Researcher: The target is a DUF5133 domain-containing protein from Streptomycetaceae.

Target sequence: MPLIDFHVLRELVAEHDRLTDGLLLASGTPEWRRRLEDLQYTVCVYTGVRDPQQALSHARRLLADRARRAEA

Starting minibinder sequence: DFEIMLRYIRDAMFFAEDAEEDLSESRMKHLVRFFDFFADNFFDFVEDIQENEDELSDEELEEAKYIIEQRDDIKAIRKKLRRRLRRLRQ

A model of the two together, with the target as the first chain:
């Protein structure tokens, strides 16, 4: 029984990567910052990790582990 | 696994308690989505425990009792979070 909604988690990490990939061109806008902070909060909620950078690292590890099991 | 569910409960309750502050609609929407998913899994876990009590060790029964005791609080928190999200959306 899965206790983490991996579909949501994958979408969150992908959106975070999209926002930070174009950082130099779009950084600094209040809307961009608000979206980034909301994504970080949400990843914290889904991973149970209170620090946003640690939460993102944990999320990526969880997704990688799931992908490895699916290869079997 | 009781240990995984116990940690899941602890983390979910922490973020639900943190929601007592004013959250934006976006954050509240995601918290409610997370908590709905958590609550559904929790209720299924409780049903599985109650259907298989005869197969549990004495230690597992003690952990199961603690988990089942959280059911009413989890129902109440889900209702509270849903109500708050509805107010934010009007």
């Amino acid at each position: 029984m899965p206790l983490i909604d991996f579909h949501v988690l994958r979408e969150l990490v992908a959106e975070h990567d999209r926002l930070t990939d174009g950082l130099l061109l779009a950084s600094g806008t209040p809307e961009w910052r608000r979206r980034l902070e909301d994504l970080q909060y949400t990843v914290c909620v889904y991973t149970g990790v209170r620090d946003p950078q640690q939460a993102l690292s944990h999320a990526r590890r969880l997704l990688a582990d799931r992908a490895r099991r699916a290869e079997a | 696994d009781f240990e995984i569910m116990l940690r899941y409960i602890r983390d979910a309750m922490f973020f639900a308690e943190d929601a007592e502050e004013d959250l934006s609609e976006s954050r509240m929407k995601h918290l409610v989505r997370f908590f709905d998913f958590f609550a559904d899994n929790f209720f299924d876990f409780v049903e599985d425990i109650q259907e298989n009590e005869d197969e549990l060790s004495d230690e597992e029964l003690e952990e199961a009792k603690y988990i089942i005791e959280q059911r009413d609080d989890i129902k109440a928190i889900r209702k509270k979070l849903r109500r708050r999200l509805r107010r934010l959306r009007q």

Modeller: Every structure and outcome we discuss is computed, so treat each as a plausible prediction that no measurement has confirmed.

Researcher: What happens with Leu23Ala, in the loop between the binder's first two helices?

Modeller: It comes out behind in the prediction, so the starting design remains the incumbent. Leu23 only grazes the target's Tyr41, yet with alanine the binder cannot be placed reliably. So light a contact hardly explains the loss, though the larger side chain may also support the loop.

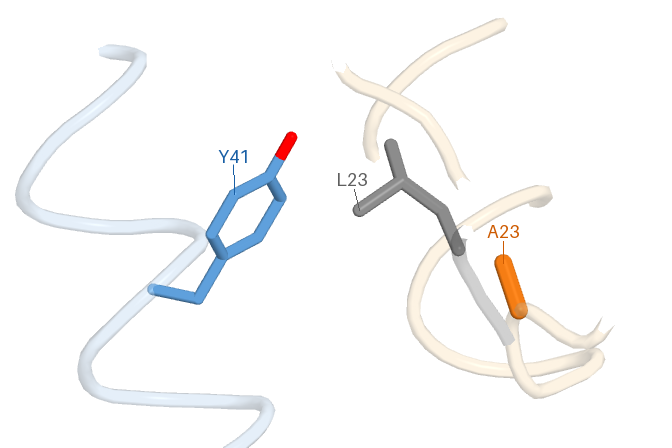
Leu23Ala beside target Tyr41, with the old side chain in gray, the new one in orange and the target in blue. Only one of the repeated predictions is pictured each time, with dashes for its possible hydrogen bonds; the text goes by what most predictions agree on, which may be fewer bonds.

Researcher: And Arg27Met, in the second helix?

Modeller: Predicted affinity decreases sharply. Arg27 lies against the target's Asp38 and Tyr41 and forms a salt bridge with Asp38, whereas the methionine candidate has no dependable binding mode. Methionine is long and flexible but uncharged, which suggests that the arginine's charged tip matters here.

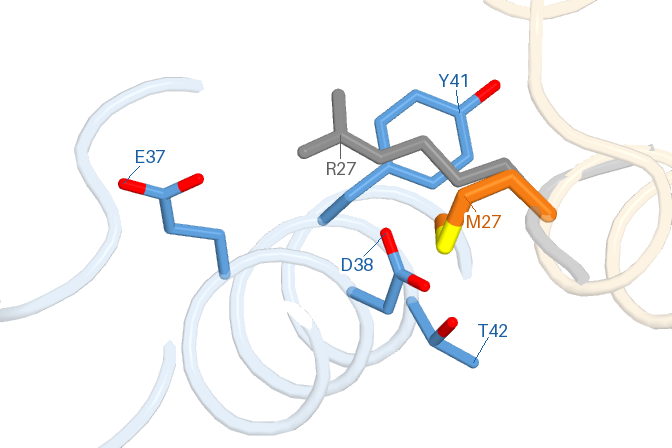
Arg27Met laid onto the incumbent's pose, with target Glu37, Asp38, Tyr41 and Thr42.

Researcher: How does Asn41Val fare, further along that helix?

Modeller: It is inferior by the score. The binder's Asn41 rests against the target's Leu3, and with valine the docking becomes uncertain. Valine might seem a natural partner for leucine, but it lacks the amide's hydrogen-bonding groups and is less comfortable in a helix. Either could contribute.

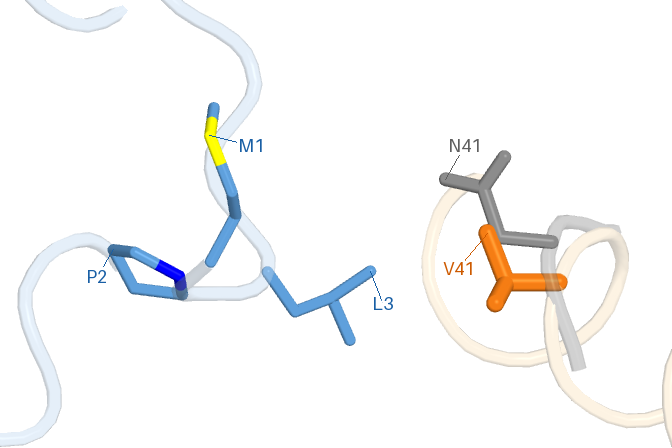
Asn41Val with target Met1, Pro2 and Leu3.

Researcher: What about Ser26Lys, near the start of the second helix?

Modeller: Computed binding goes down. Ser26 makes only glancing contact with the target's Asp38. A lysine could in principle pair with that acid, but the candidate yields no trustworthy complex, so the cause is unclear. Putting a positive charge near an acid does not guarantee a gain.

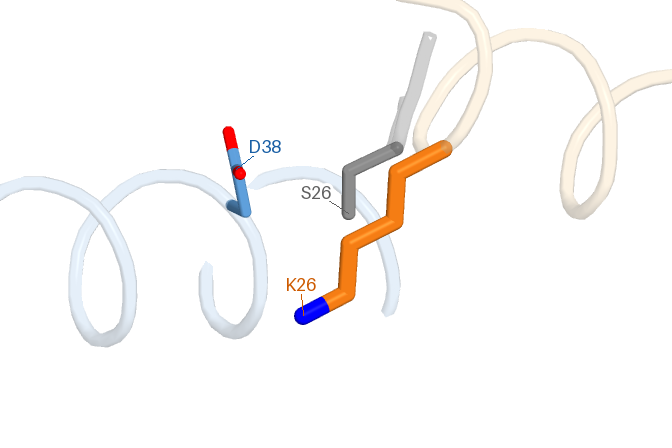
Ser26Lys beside target Asp38.

Researcher: Back in the loop, what does Leu23Phe do?

Modeller: It comes out about level, and the incumbent stays. Phenylalanine settles against the target's Tyr41, which leucine hardly reaches, and the binder's Ser24 gains a hydrogen bond to the target's Asp38. Taken with the alanine result, this suggests that the position needs some bulk but gains little from more.

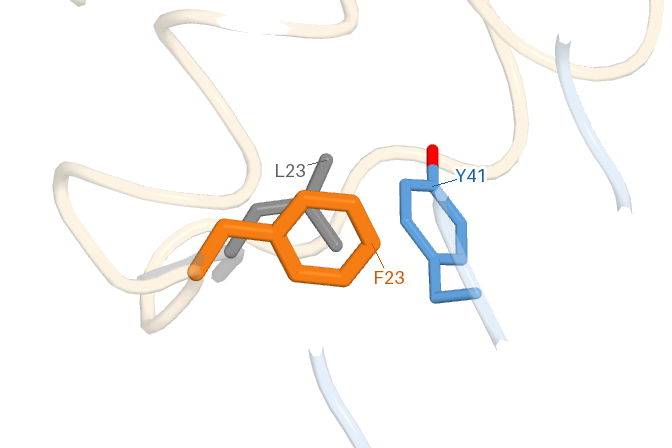
Leu23Phe beside target Tyr41.

Researcher: And Glu21Tyr, in the same loop?

Modeller: Predicted affinity increases, and this candidate becomes the incumbent. Neither glutamate nor tyrosine keeps a steady contact with the target, so the effect looks indirect. Elsewhere, the binder's Asp18 now lies against the target's Tyr41 and hydrogen-bonds to it, while the binder's Tyr8 meets the target's Ile4. The replacement may shift how the first helix sits.

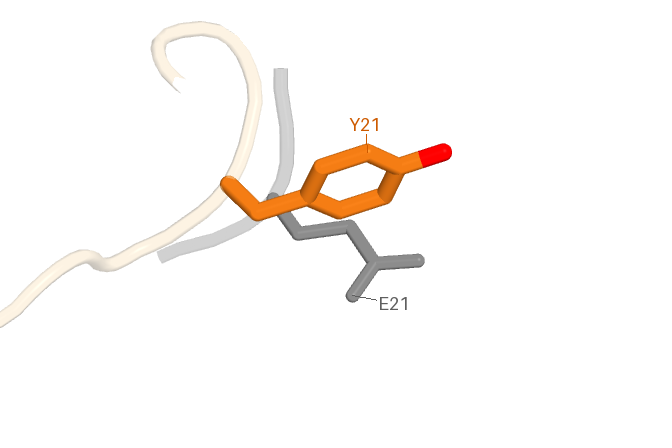
Glu21Tyr, with no target residue close enough to be drawn.

Researcher: With Tyr21 carried forward, how does Phe37Leu in the second helix compare?

Modeller: It is computed to be unfavorable. Phe37 spreads across the target's Pro2, Leu3, Ile4 and Asp5, while leucine only skims Leu3 and Asp5. The binder's Phe38 picks up Leu3, but its Tyr8 loses Ile4 and its Asn41 loses a hydrogen bond to the Pro2 backbone. The broad ring probably helps seat this N-terminal stretch of the target.

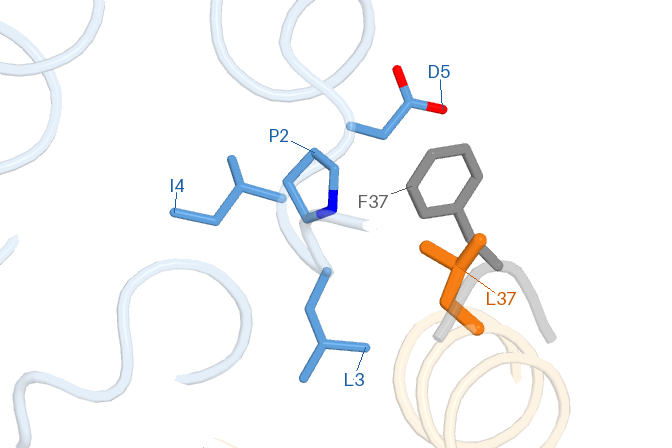
Phe37Leu with target Pro2, Leu3, Ile4 and Asp5.

Researcher: What is the result for Arg27Glu?

Modeller: That candidate comes out far behind in the prediction. No convincing complex replaces the one in which arginine engages the target's Asp38 and Tyr41. Glutamate cannot make the salt bridge, and it would bring a negative charge close to the target's Glu37 and Asp38, where repulsion is likely.

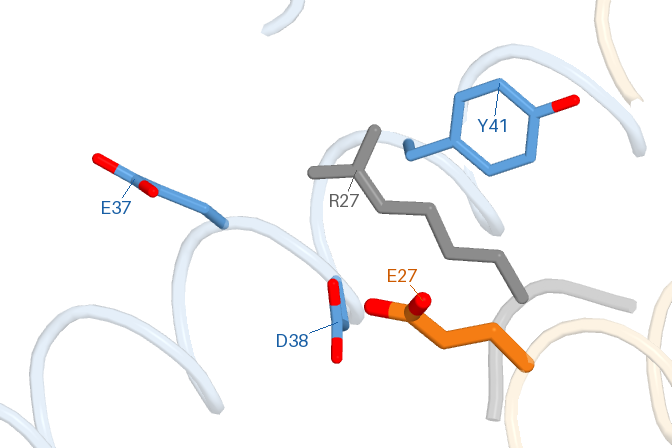
Arg27Glu laid onto the incumbent's pose, with target Glu37, Asp38 and Tyr41.

Researcher: And Arg27Tyr at the same position?

Modeller: Computed binding goes down steeply, again without a reliable placement. Tyrosine could in principle stack with the target's Tyr41, but it offers Asp38 no positive charge. Since hydrophobic, acidic and aromatic replacements all lose heavily, the missing salt bridge is the simplest shared explanation.

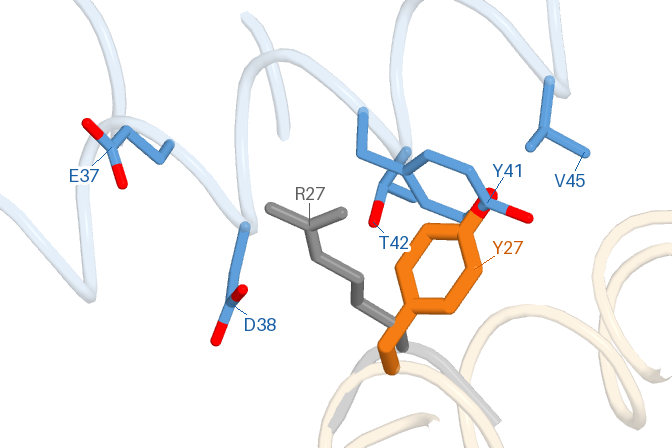
Arg27Tyr laid onto the incumbent's pose, with target Glu37, Asp38, Tyr41, Thr42 and Val45.

Researcher: What does Tyr8Phe do in the first helix?

Modeller: It is superior by the score and joins Tyr21 in the incumbent. Both rings lie against the target's Leu3 and Ile4, so the contacts alone do not explain the gain. Tyr8 hydrogen-bonds to the Leu3 backbone in the starting design, but with Tyr21 present its role is packing. Removing the hydroxyl may avoid the cost of burying a polar group among nonpolar side chains.

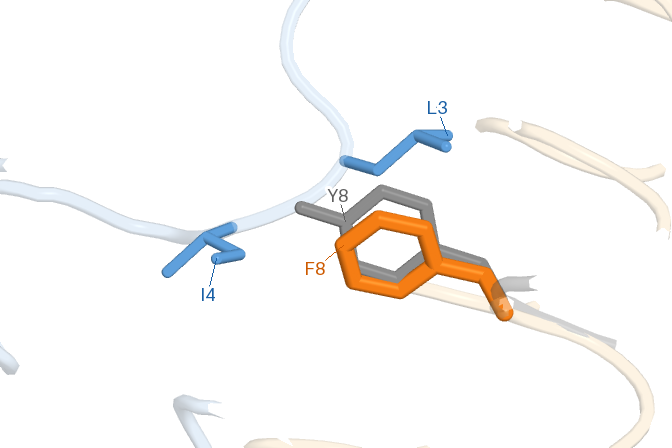
Tyr8Phe with target Leu3 and Ile4.

Researcher: How about Ile4Glu, a turn earlier in the binder's first helix?

Modeller: Predicted affinity is essentially unchanged, so the replacement is not kept. Isoleucine just brushes the target's Leu3, and glutamate makes fuller contact with it. This position probably lies at the rim, where a carboxylate can stay in water while the carbon chain touches the target.

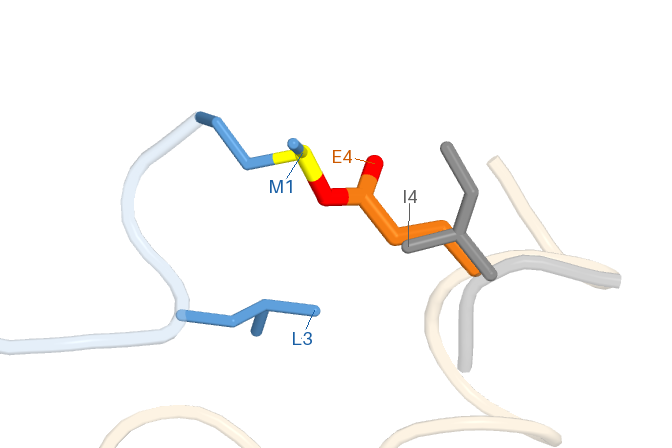
Binder Ile4Glu with target Met1 and Leu3.

Researcher: What happens with Phe37Thr?

Modeller: It is computed to be strongly unfavorable. Phenylalanine covers the target from Pro2 to Asp5, and with threonine the binder finds no well-defined position. Threonine is small, polar and branched next to the backbone, so it presumably cannot supply the surface that the ring offers.

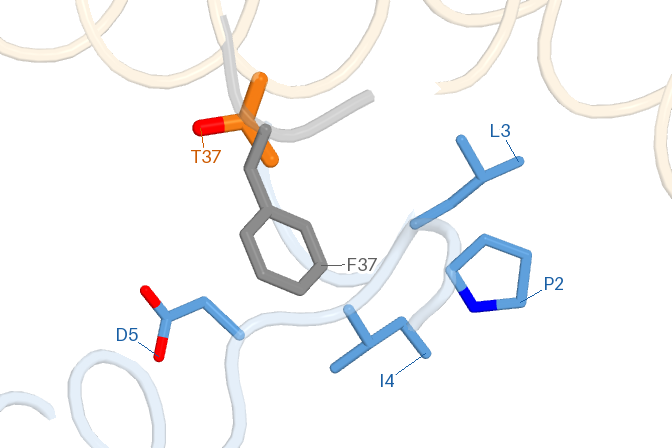
Phe37Thr with target Pro2, Leu3, Ile4 and Asp5.

Researcher: And Phe14Ser, in the first helix?

Modeller: It comes out ahead in the prediction and becomes the incumbent, retaining Phe8 and Tyr21. Phe14 leans on the target's Arg50, which serine scarcely touches. Arg50 now forms a salt bridge with the binder's Asp18, and the binder's Phe15 gains contact with the target's Tyr41 and Arg50, although Phe37 lets go of the target's Pro2. The bulky ring at position 14 may have kept Arg50 from better partners.

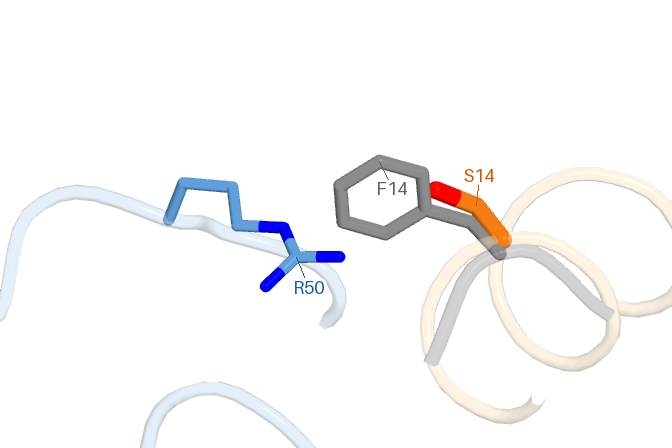
Phe14Ser beside target Arg50.

Researcher: How does Phe37Ile compare with that incumbent?

Modeller: It is far inferior by the score. The ring contacts the target's Leu3, Ile4 and Asp5, whereas isoleucine only grazes Leu3. The binder's Asn41 gains Leu3, but its Met5, Phe8 and Leu31 lose the target's Leu3, Ile4 and Val45, respectively. Hydrophobicity alone seems insufficient. Isoleucine and threonine both branch at the beta carbon, which may explain why they cost more than leucine in this helix.

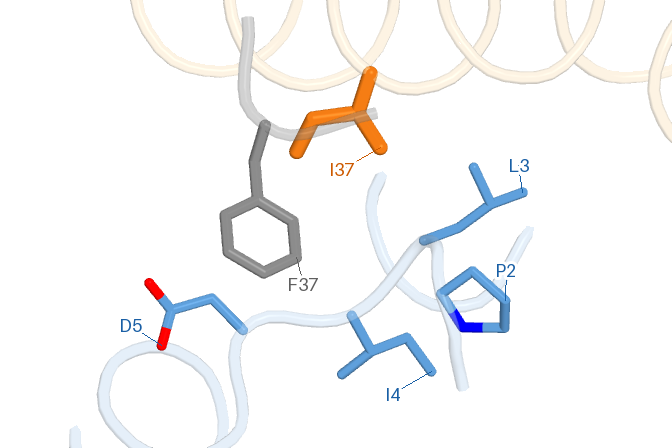
Phe37Ile with target Pro2, Leu3, Ile4 and Asp5.

Researcher: What about Asp44Glu, later in the second helix?

Modeller: Computed binding holds about steady, and Asp44 stays. The longer glutamate reaches the target's Met1, which aspartate only brushes. Chain ends are often mobile, so an added contact there may be worth little.

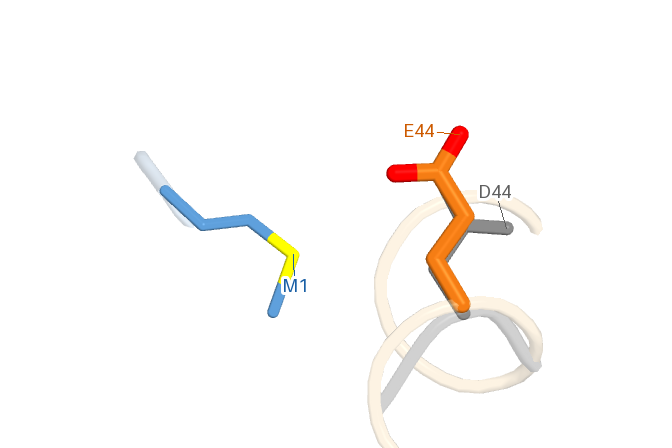
Asp44Glu beside target Met1.

Researcher: What does Phe8Met do?

Modeller: It roughly ties with the incumbent in the prediction, so Phe8 is retained. Methionine sits against the target's Leu3 and Ile4 as the ring does, though the binder's Leu31 loses the target's Val45. Position 8 appears to need a sizeable nonpolar side chain, not necessarily an aromatic one.

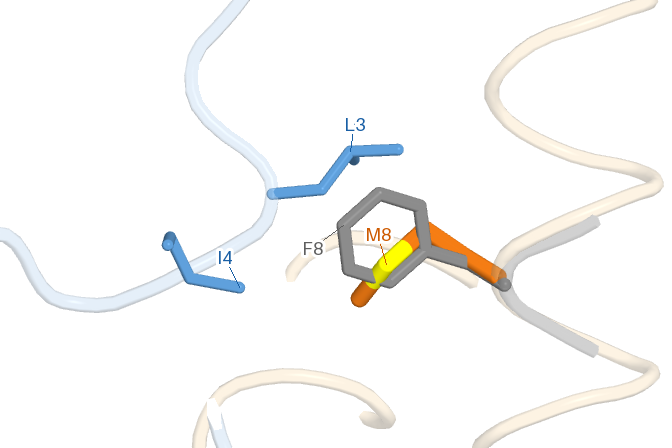
Phe8Met with target Leu3 and Ile4.

Researcher: And Lys29Arg, in the second helix?

Modeller: It is computed to be about neutral and is not carried forward. Neither side chain holds a lasting contact with the target, and the positive charge is preserved. The binder's Asp44 gains contact with the target's Met1, again with no evident benefit.

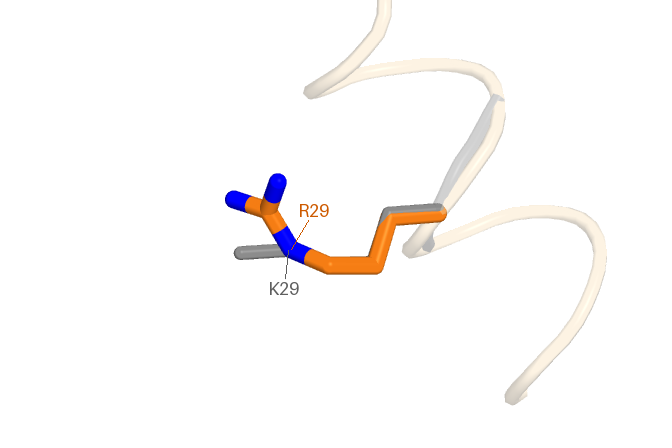
Lys29Arg, with no target residue near enough to be drawn.

Researcher: Which design is best overall?

Modeller: The one carrying Tyr8Phe/Phe14Ser/Glu21Tyr. It comes out far ahead of the starting design in the prediction, and its interface is modelled with confidence.

Final sequence: DFEIMLRFIRDAMSFAEDAEYDLSESRMKHLVRFFDFFADNFFDFVEDIQENEDELSDEELEEAKYIIEQRDDIKAIRKKLRRRLRRLRQ

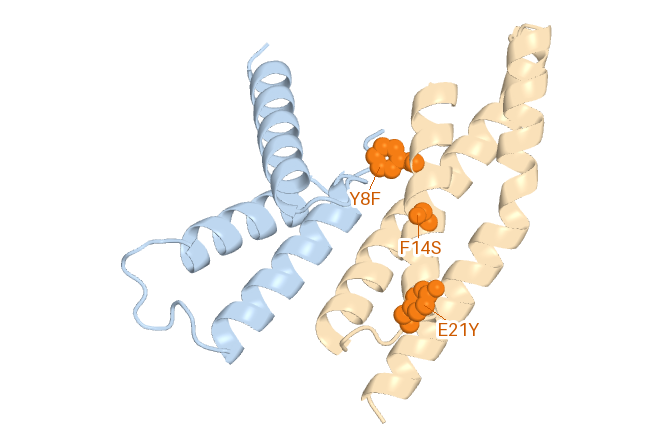
The whole final complex, with the target in pale blue, the binder in pale orange and the Tyr8Phe/Phe14Ser/Glu21Tyr side chains as orange spheres.

Researcher: What does this target want from a binder?

Modeller: The predictions favor two anchors on the binder's second helix. One is arginine at position 27, paired with the target's Asp38 and lying against its Tyr41. The other is phenylalanine at position 37, covering the target's Leu3, Ile4 and Asp5. A nonpolar side chain at binder position 8, phenylalanine or methionine, adds to the packing around Leu3 and Ile4. Asparagine is preferred over valine at binder position 41, where it hydrogen-bonds to the target's Pro2 backbone.

They also favor a small serine over phenylalanine at binder position 14, which seems to let the binder's Phe15 and Asp18 engage the target's Arg50 as well as its Tyr41. In the binder's loop, tyrosine is preferred over glutamate at position 21, apparently indirectly, and position 23 suits leucine or phenylalanine. The binder's Phe15, His30, Leu31 and Phe34 cover the target's surface around Thr42, Val45 and Tyr46, although no candidate tests those positions.

The predictions argue most strongly against giving up the arginine at binder position 27 or the ring at 37, and also against alanine at 23 and lysine at 26. Extra contact at the edges, from binder positions 4 and 44, leaves predicted affinity about where it is.